The nanobody in this run covers a mostly helical surface on a TetR family transcriptional regulator from Actinomycetes, where acidic and basic side chains lie beside small hydrophobic patches.

Target sequence: MSSLGRIQRTAVGLFAVRGFAATGIREISRGANLNSATLYHYAGGKEELLATIMRACLTELVRAGTDAVEATGDPAVQLVRLVRAHVAVEAINPLTARVTDREVHSLTGANHVEIMRLRDQYEGLFRDVLGLGAAVGEFQLTDPRITRLALIEMCNGVANWYSPDGPLAVPDLAARFAELAGRMVGSRQVTADEYAPDIEVPRLESEPSHEEVPA

Starting nanobody: QVQLVESGGGSAQPGGSLRLSCAVSGSLSNLDSVGWFRQAPGKQRELVARISVKDGKINYADSVKGRFTISRDNGWNTVYLQSNSLKPEDSAVYYCNVRAIDGVNGLLERYWGQGTQVTVSS

Structure prediction before any mutation:
Amino acid sequence: MSSLGRIQRTAVGLFAVRGFAATGIREISRGANLNSATLYHYAGGKEELLATIMRACLTELVRAGTDAVEATGDPAVQLVRLVRAHVAVEAINPLTARVTDREVHSLTGANHVEIMRLRDQYEGLFRDVLGLGAAVGEFQLTDPRITRLALIEMCNGVANWYSPDGPLAVPDLAARFAELAGRMVGSRQVTADEYAPDIEVPRLESEPSHEEVPA
Amino acid sequence: QVQLVESGGGSAQPGGSLRLSCAVSGSLSNLDSVGWFRQAPGKQRELVARISVKDGKINYADSVKGRFTISRDNGWNTVYLQSNSLKPEDSAVYYCNVRAIDGVNGLLERYWGQGTQVTVSS
């Protein structure tokens, strides 16, 4: 575990529980067992730390999503793979995903512009799959923009309620969400042989363990 | 800034072989992966093979496993696709692809060559 990784995990735990605005830099330093000078050396300050965490998360979402859609030219399979990858990110990295989704308005200037461009790039993967599916007659979309928003929000919700201690493992959860996505767009059923293997989704260095999350 | 030039396409008989090459130029410092895609008439562009720069992992489309081999030189200046046991179904325009992740803003960029035609007689 790197010093930056320890700083990020501490920050994500505090941001997810208390919010960015309510979290002080000294709280992050104390939780990471570092002095403030060392934290500034690695992270550059509270807003820069947030931007770094969000960039890493969004870069992984874009990379996993790009791998998911590039594996095939079939939009039904692309949608299943994309939804499964997104759900897996949310389930494996719930606190980082929540912070990345909820705290965009806490960024200013160039940081905000850059993070919005990454978000747009990721959403573009859904837009392109939906567009292709509609163009080839695989999907039945009355409003592609609303459908994209609904799909993404449905999958984002996993970070808020999914528990690994519950009855569904991540692959089973992802399968249920992919089925729901397919029904939403009127797509044919996609088999496991068609979408396998799943994109490997890492636990991000920013994702805290249970013990690293404040009470 | 990244420029890709494919070569080595052409005609082959079923069971024949072709070696595709892709010359990669420009800044390579943020290179994420290199690969080959193909597009047949009336079909969507599909992945054929990809090498991840970070860990060297290679992914092949199921339709080409055991028949095609992707490789590269040590400097990532040339990417190759050795295409053996060719079938009429392999007839397509083959595109070299490079992915890069900007070191500052994290955006993923994809670069494509102009494509090279592979035709396998039926």
């Amino acid at each position: 575990m790197s010093s930056l990784g320890r700083i990020q995990r501490t920050a994500v735990g505090l941001f997810a529980v208390r919010g960015f605005a309510a979290t002080g830099i000294r709280e992050i330093s104390r939780g990471a067992n570092l002095n403030s000078a060392t934290l500034y050396h690695y992270a550059g300050g509270k807003e820069e730390l947030l931007a770094t965490i969000m960039r890493a998360c969004l870069t992984e979402l874009v990379r996993a999503g790009t791998d998911a859609v590039e594996a095939t030219g079939d939009p039904a399979v692309q949608l299943v793979r994309l939804v499964r990858a997104h759900v897996a990110v949310e389930a494996i990295n719930p606190l980082t995903a929540r912070v990345t989704d909820r705290e965009v308005h806490s960024l200013t200037g160039a940081n905000h512009v850059e993070i919005m461009r990454l978000r747009d790039q990721y959403e573009g993967l859904f837009r392109d799959v939906l567009g292709l599916g509609a163009a080839v007659g695989e999907f039945q979309l009355t409003d592609p923009r609303i459908t994209r928003l609904a799909l993404i929000e449905m999958c984002n919700g996993v970070a808020n309620w999914y528990s690994p201690d519950g009855p569904l493992a991540v692959p089973d959860l992802a399968a249920r969400f992919a089925e729901l996505a397919g029904r939403m767009v009127g797509s044919r059923q996609v088999t496991a042989d068609e979408y396998a293997p799943d994109i490997e989704v890492p636990r991000l260095e920013s994702e805290p363990s249970h013990e690293e999350v404040p009470a | 800034q990244v420029q890709l030039v494919e070569s080595g396409g052409g005609s082959a008989q079923p069971g024949g072989s072709l070696r595709l090459s892709c010359a990669v130029s420009g800044s390579l410092s943020n290179l994420d992966s290199v690969g080959w895609f193909r597009q047949a008439p009336g079909k969507q562009r599909e992945l054929v093979a990809r090498i991840s720069v970070k860990d060297g992992k290679i992914n092949y489309a199921d339709s080409v496993k055991g028949r095609f081999t992707i490789s590269r030189d040590n400097g990532w200046n040339t990417v190759y696709l050795q295409s053996n046991s060719l079938k009429p179904e392999d007839s397509a325009v083959y595109y070299c692809n490079v992915r890069a992740i900007d070191g500052v803003n994290g955006l993923l960029e994809r670069y494509w060559g102009q494509g090279t035609q592979v035709t396998v007689s039926s």

All structures and binding effects described here come from computation, and none has been measured. Numbering runs sequentially along each chain, without an antibody numbering scheme. Each round mutates the parent, the best design so far, and residues belong to the nanobody unless marked as the target's.

At the start, CDR3 lies across target T59, V62, T66 and the stretch from E114 to Q121. R50 and K57 in CDR2, with R99 and R110 in CDR3, pair with target carboxylates. Framework residues F37, Q44 and L47 rest against target E70, L132 and A71, respectively.

## Round 1: N105S+R110K

N105 packs against target E114, and R110 forms a salt bridge with target E70. The pair of mutations is predicted to strengthen binding and gives the new parent. K110 keeps the bridge, while S105 only grazes target R55 and L118. A smaller residue may fit better at 105, but neither mutation is tested alone.

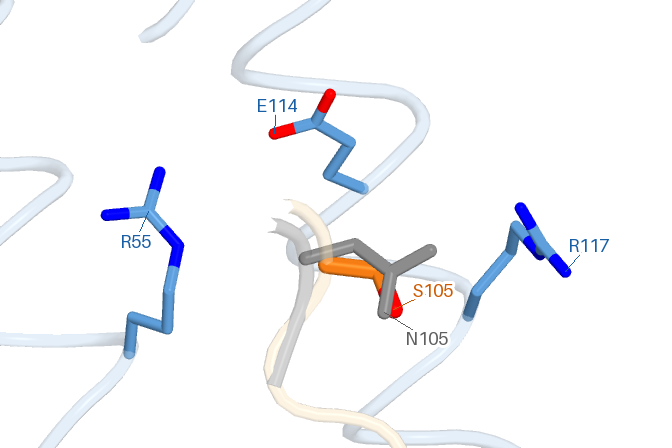
N105S near target R55, E114 and R117, with the old side chain gray, the new one orange and target residues blue. The close-ups each come from a single predicted structure, whose polar contacts are dashed; the description keeps to bonds found in a majority of the models.

## Round 2: K57P+K110N

Both lysines form salt bridges, K57 with target E200 and K110 with target E70. The variant greatly underperforms in silico, with no reliable binding pose. Losing positive charge opposite these glutamates is a likely cause, and proline may also distort CDR2.

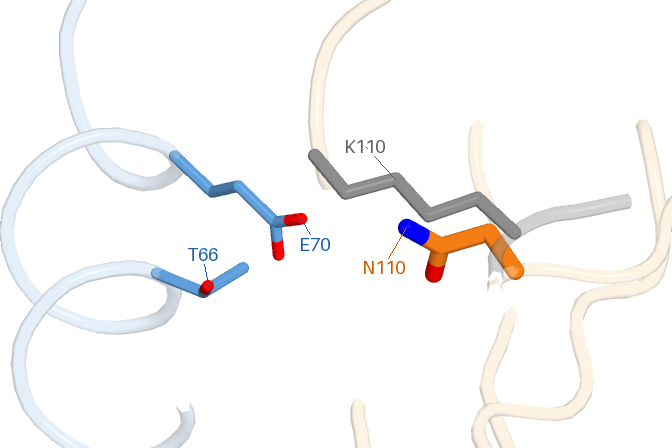
K110N with target T66 and E70.

## Round 3: R50D+L108F

R50 bridges target D67 and E70, while L108 packs against target V62 and hydrogen-bonds through its backbone to target Q121. Predicted binding weakens sharply, and the nanobody cannot be placed with confidence. Aspartate would face like charges, and phenylalanine may fit the leucine's space poorly.

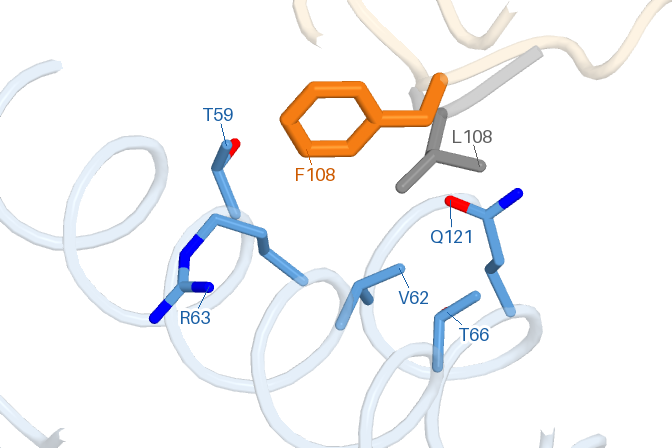
L108F laid onto the parent's pose, among target T59, V62, R63, T66 and Q121.

## Round 4: L107T+L108T

L107 lies against target R117, L118 and Q121, next to L108 on target V62. Exchanging both for threonine is predicted to diminish binding severely, and no dependable pose emerges. Threonine is shorter and more polar, so it probably cannot supply the same hydrophobic packing.

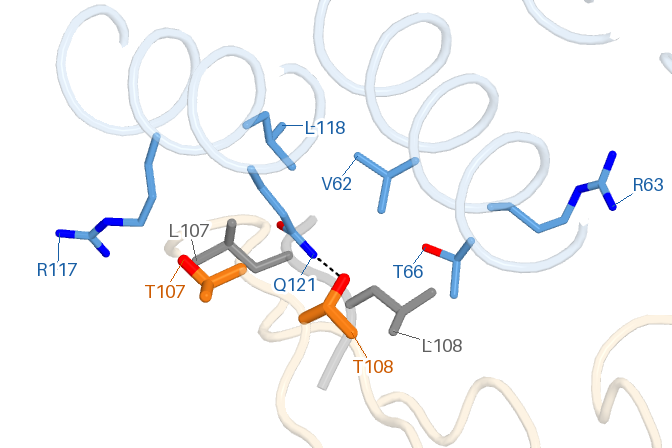
L107T+L108T with target V62, R63, T66, R117, L118 and Q121.

## Round 5: S105F+L107F

S105 brushes target R55 and L118, and L107 occupies the patch around target L118. In silico, this variant falls far below the parent and has no convincing pose. The added rings may crowd the CDR3 tip against the target.

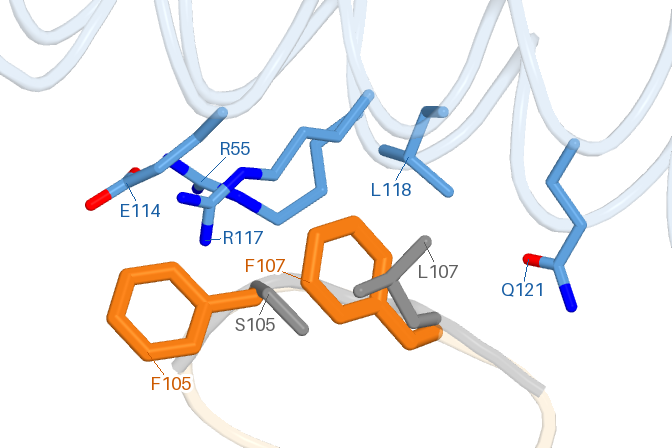
S105F+L107F with target R55, E114, R117, L118 and Q121.

## Round 6: S52R+V104T

S52 has no consistent contact, and the backbone of V104 hydrogen-bonds to target R55. Together the mutations are predicted to boost binding, and both are carried forward. T104 keeps the backbone bond. R52 gains a salt bridge with target E200, which plausibly outweighs its closeness to the positive target R63, although T104 may also contribute.

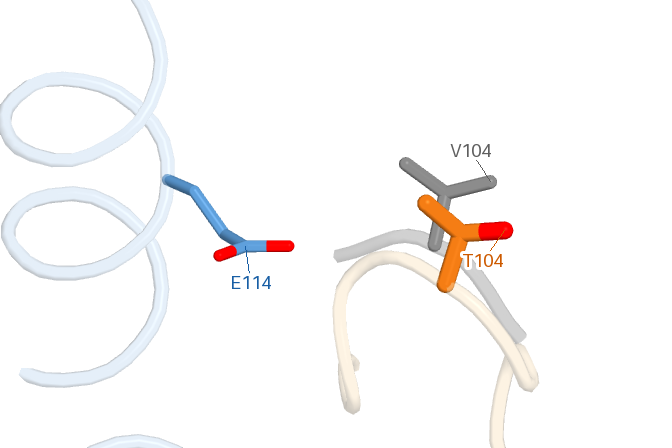
V104T beside target E114.

## Round 7: S29D+S105T

S29 in CDR1 makes no lasting contact, while S105 lightly touches target R55, E114 and L118. The variant underperforms in silico, so the parent stays. D29 remains unengaged, and T105 skims target E114 and R117. D32 gains a salt bridge with target R63, and R52 no longer sits near that arginine. However, I101 loses its packing on target T59 and T104 its bond to target R55, which may cost more.

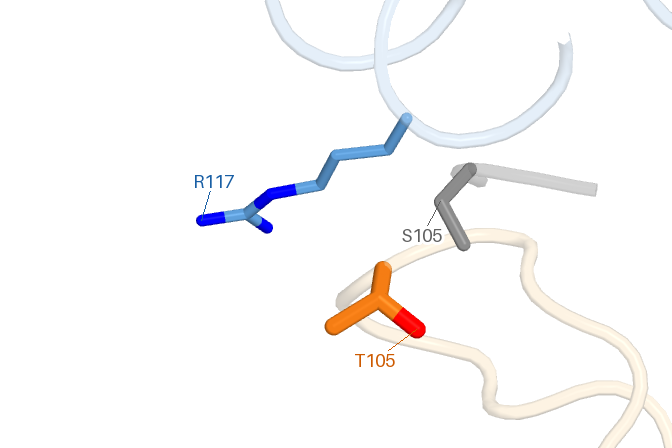
S105T near target R117, with the parent laid onto the new pose.

## Round 8: R99K+T104Q+L108Q

R99 packs on target T66 and bridges target D67 and E70. T104 bonds to target R55, and L108 covers target V62 and T66 while bonding to target Q121. A large loss of binding is predicted, with no trustworthy pose. Lysine keeps the charge but lacks arginine's broad hydrogen-bonding group, and glutamine at 108 brings polarity to a hydrophobic contact. Either could be responsible.

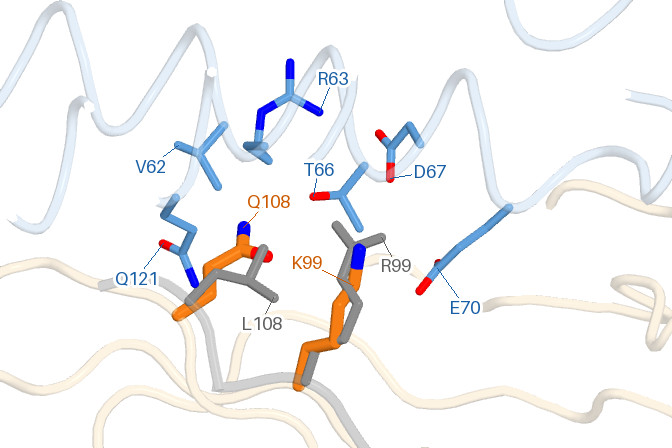
R99K+L108Q laid onto the parent's pose, with target V62, R63, T66, D67, E70 and Q121.

## Round 9: G56D+A100L

Neither G56 in CDR2 nor A100 in CDR3 touches the target consistently. Predicted binding is essentially unchanged, and the parent is kept. The new side chains also stay out of contact, which probably explains the tolerance.

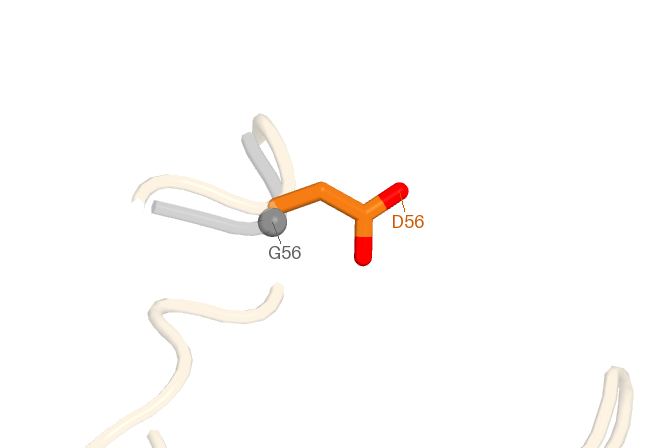
G56D, with no target residue close enough to be drawn.

## Round 10: D32E+S105L+L108W

D32 grazes target R63, S105 sits lightly by target R55, E114 and L118, and L108 packs on target V62 and T66. The combination is predicted to weaken binding greatly, leaving the pose unresolved. Every side chain grows, and the bulk at 105 or 108 may keep CDR3 from seating.

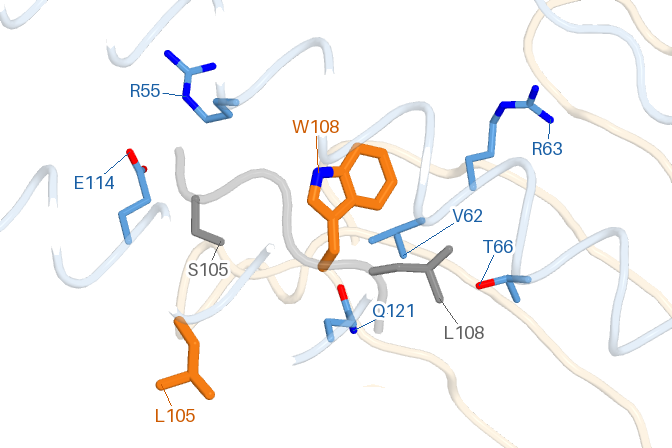
S105L+L108W laid onto the parent's pose, with target R55, V62, R63, T66, E114 and Q121.

## Round 11: D102P+S105T

D102 has no stable contact, and S105 makes only glancing ones with target R55, E114 and L118. This pair underperforms the parent in silico. P102 stays clear of the target, and T105 brushes target R55 and L118. I101 gains packing on target R63, but T104 loses its bond to target R55, perhaps because proline reshapes the loop.

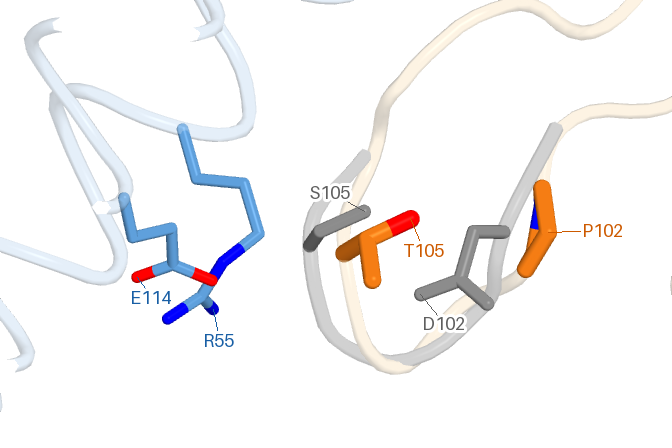
D102P+S105T with target R55 and E114.

## Round 12: T104I+S105Y

T104 bonds through its backbone to target R55, which neighboring S105 just reaches. The mutations are predicted to diminish binding drastically, and no credible pose is found. Isoleucine resembles the valine that 104 held originally, so the large tyrosine is the likelier problem.

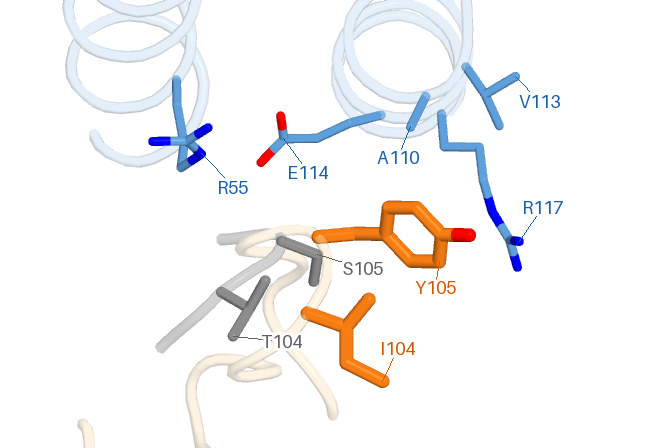
T104I+S105Y with target R55, A110, V113, E114 and R117.

## Round 13: D32T+G103V

D32 makes slight contact with target R63, and G103 has no steady partner. The variant underperforms by a wide margin in silico, and its placement is uncertain. Such sparse contacts do not explain the loss. Glycine may allow a turn in CDR3 that valine resists, or the charge of D32 may matter.

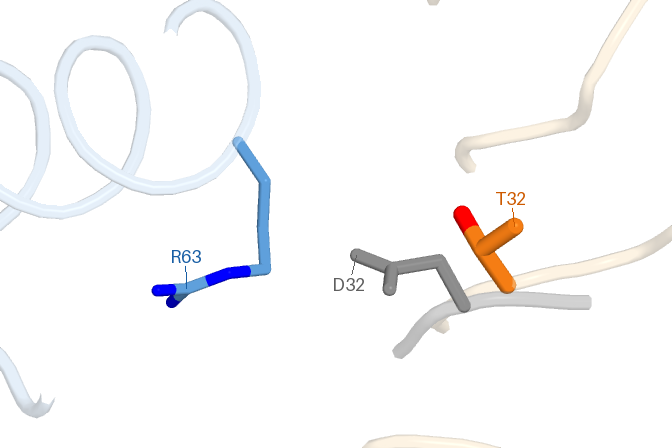
D32T beside target R63.

## Round 14: V53A+A100L+S105T

V53 and A100 have no regular target contact, while S105 skims target R55, E114 and L118. This variant outperforms the parent in silico and replaces it. A53 and L100 remain unengaged, T105 keeps the same light contacts, and R99 loses its packing on target T66. The contacts do not account for the gain. A100L and S105T appeared earlier with other partners without a predicted benefit, so V53A or the combination may act through loop shape.

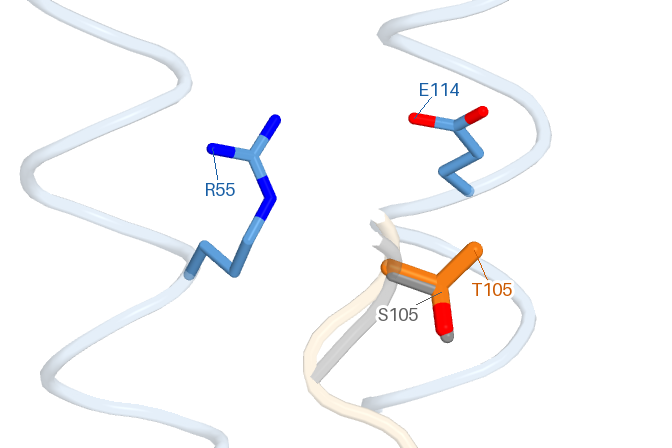
S105T with target R55 and E114.

## Round 15: T104Q+L107W

T104 holds the backbone bond to target R55, and L107 packs against target R117, L118 and Q121. The pair is predicted to weaken binding and is not kept. Q104 preserves the bond, and R99 regains target T66. W107 still touches target R117 and Q121 but loses L118, suggesting that the flat ring fits this patch less well than leucine.

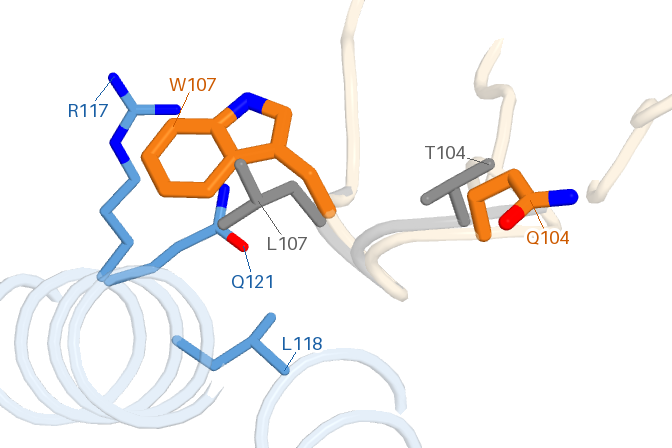
T104Q+L107W with target R117, L118 and Q121.

## Round 16: R50K+T105E+L108Q

R50 bridges target D67 and E70, T105 lies loosely by target R55, E114 and L118, and L108 covers target V62 and T66. Computed binding drops steeply, and no pose is well supported. Lysine may span the carboxylates poorly, E105 could repel target E114, and Q108 gives up a hydrophobic side chain. Their effects cannot be separated.

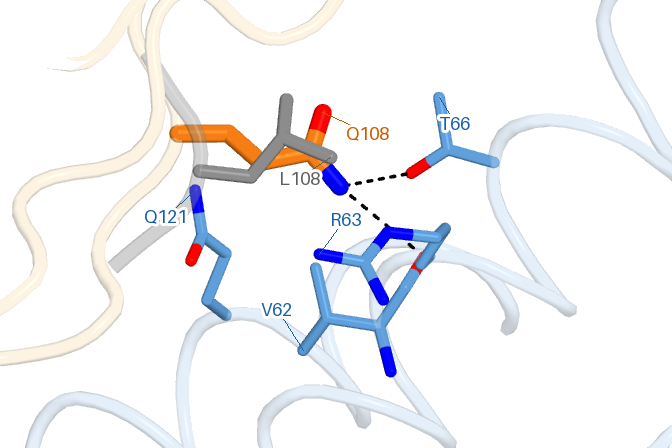
L108Q with target V62, R63, T66 and Q121.

## What the target wants

The best design comes from round 14 and differs from the start by S52R+V53A+A100L+V104T+N105T+R110K. It far outperforms the starting nanobody in silico, and its interface is predicted with confidence.

Final nanobody: QVQLVESGGGSAQPGGSLRLSCAVSGSLSNLDSVGWFRQAPGKQRELVARIRAKDGKINYADSVKGRFTISRDNGWNTVYLQSNSLKPEDSAVYYCNVRLIDGTTGLLEKYWGQGTQVTVSS

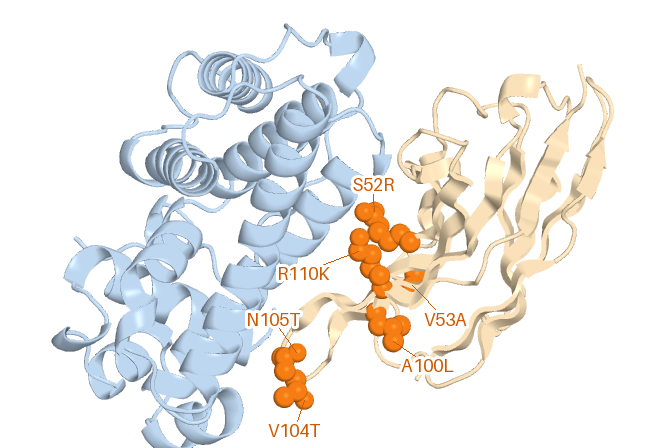
The final complex, with the target pale blue, the nanobody pale orange and side chains that differ from the start as orange spheres.

The predictions favor positive charge facing the target's acidic residues: arginines at 50 and 99 for target D67 and E70, lysine at 110 for target E70, and R52 and K57 for target E200. Framework residues F37, Q44, E46 and L47 extend the contact over target E70, T72, G73 and L132.

In CDR3, they favor leucine at 107 against target R117, L118 and Q121, and at 108 against target V62 and T66. I101 packs on target T59, while backbone hydrogen bonds link 104 to target R55, 106 to target T59 and 108 to target Q121. Position 105 does best with a small polar residue, serine or threonine.

The predictions argue against removing or reversing the positive charges, shortening R50 or R99 to lysine, replacing either leucine with a polar or aromatic residue, and placing a bulky or acidic side chain at 105. Caution also applies to proline at 102 and to D32T+G103V. Because every round combines mutations, these preferences for individual positions remain inferences.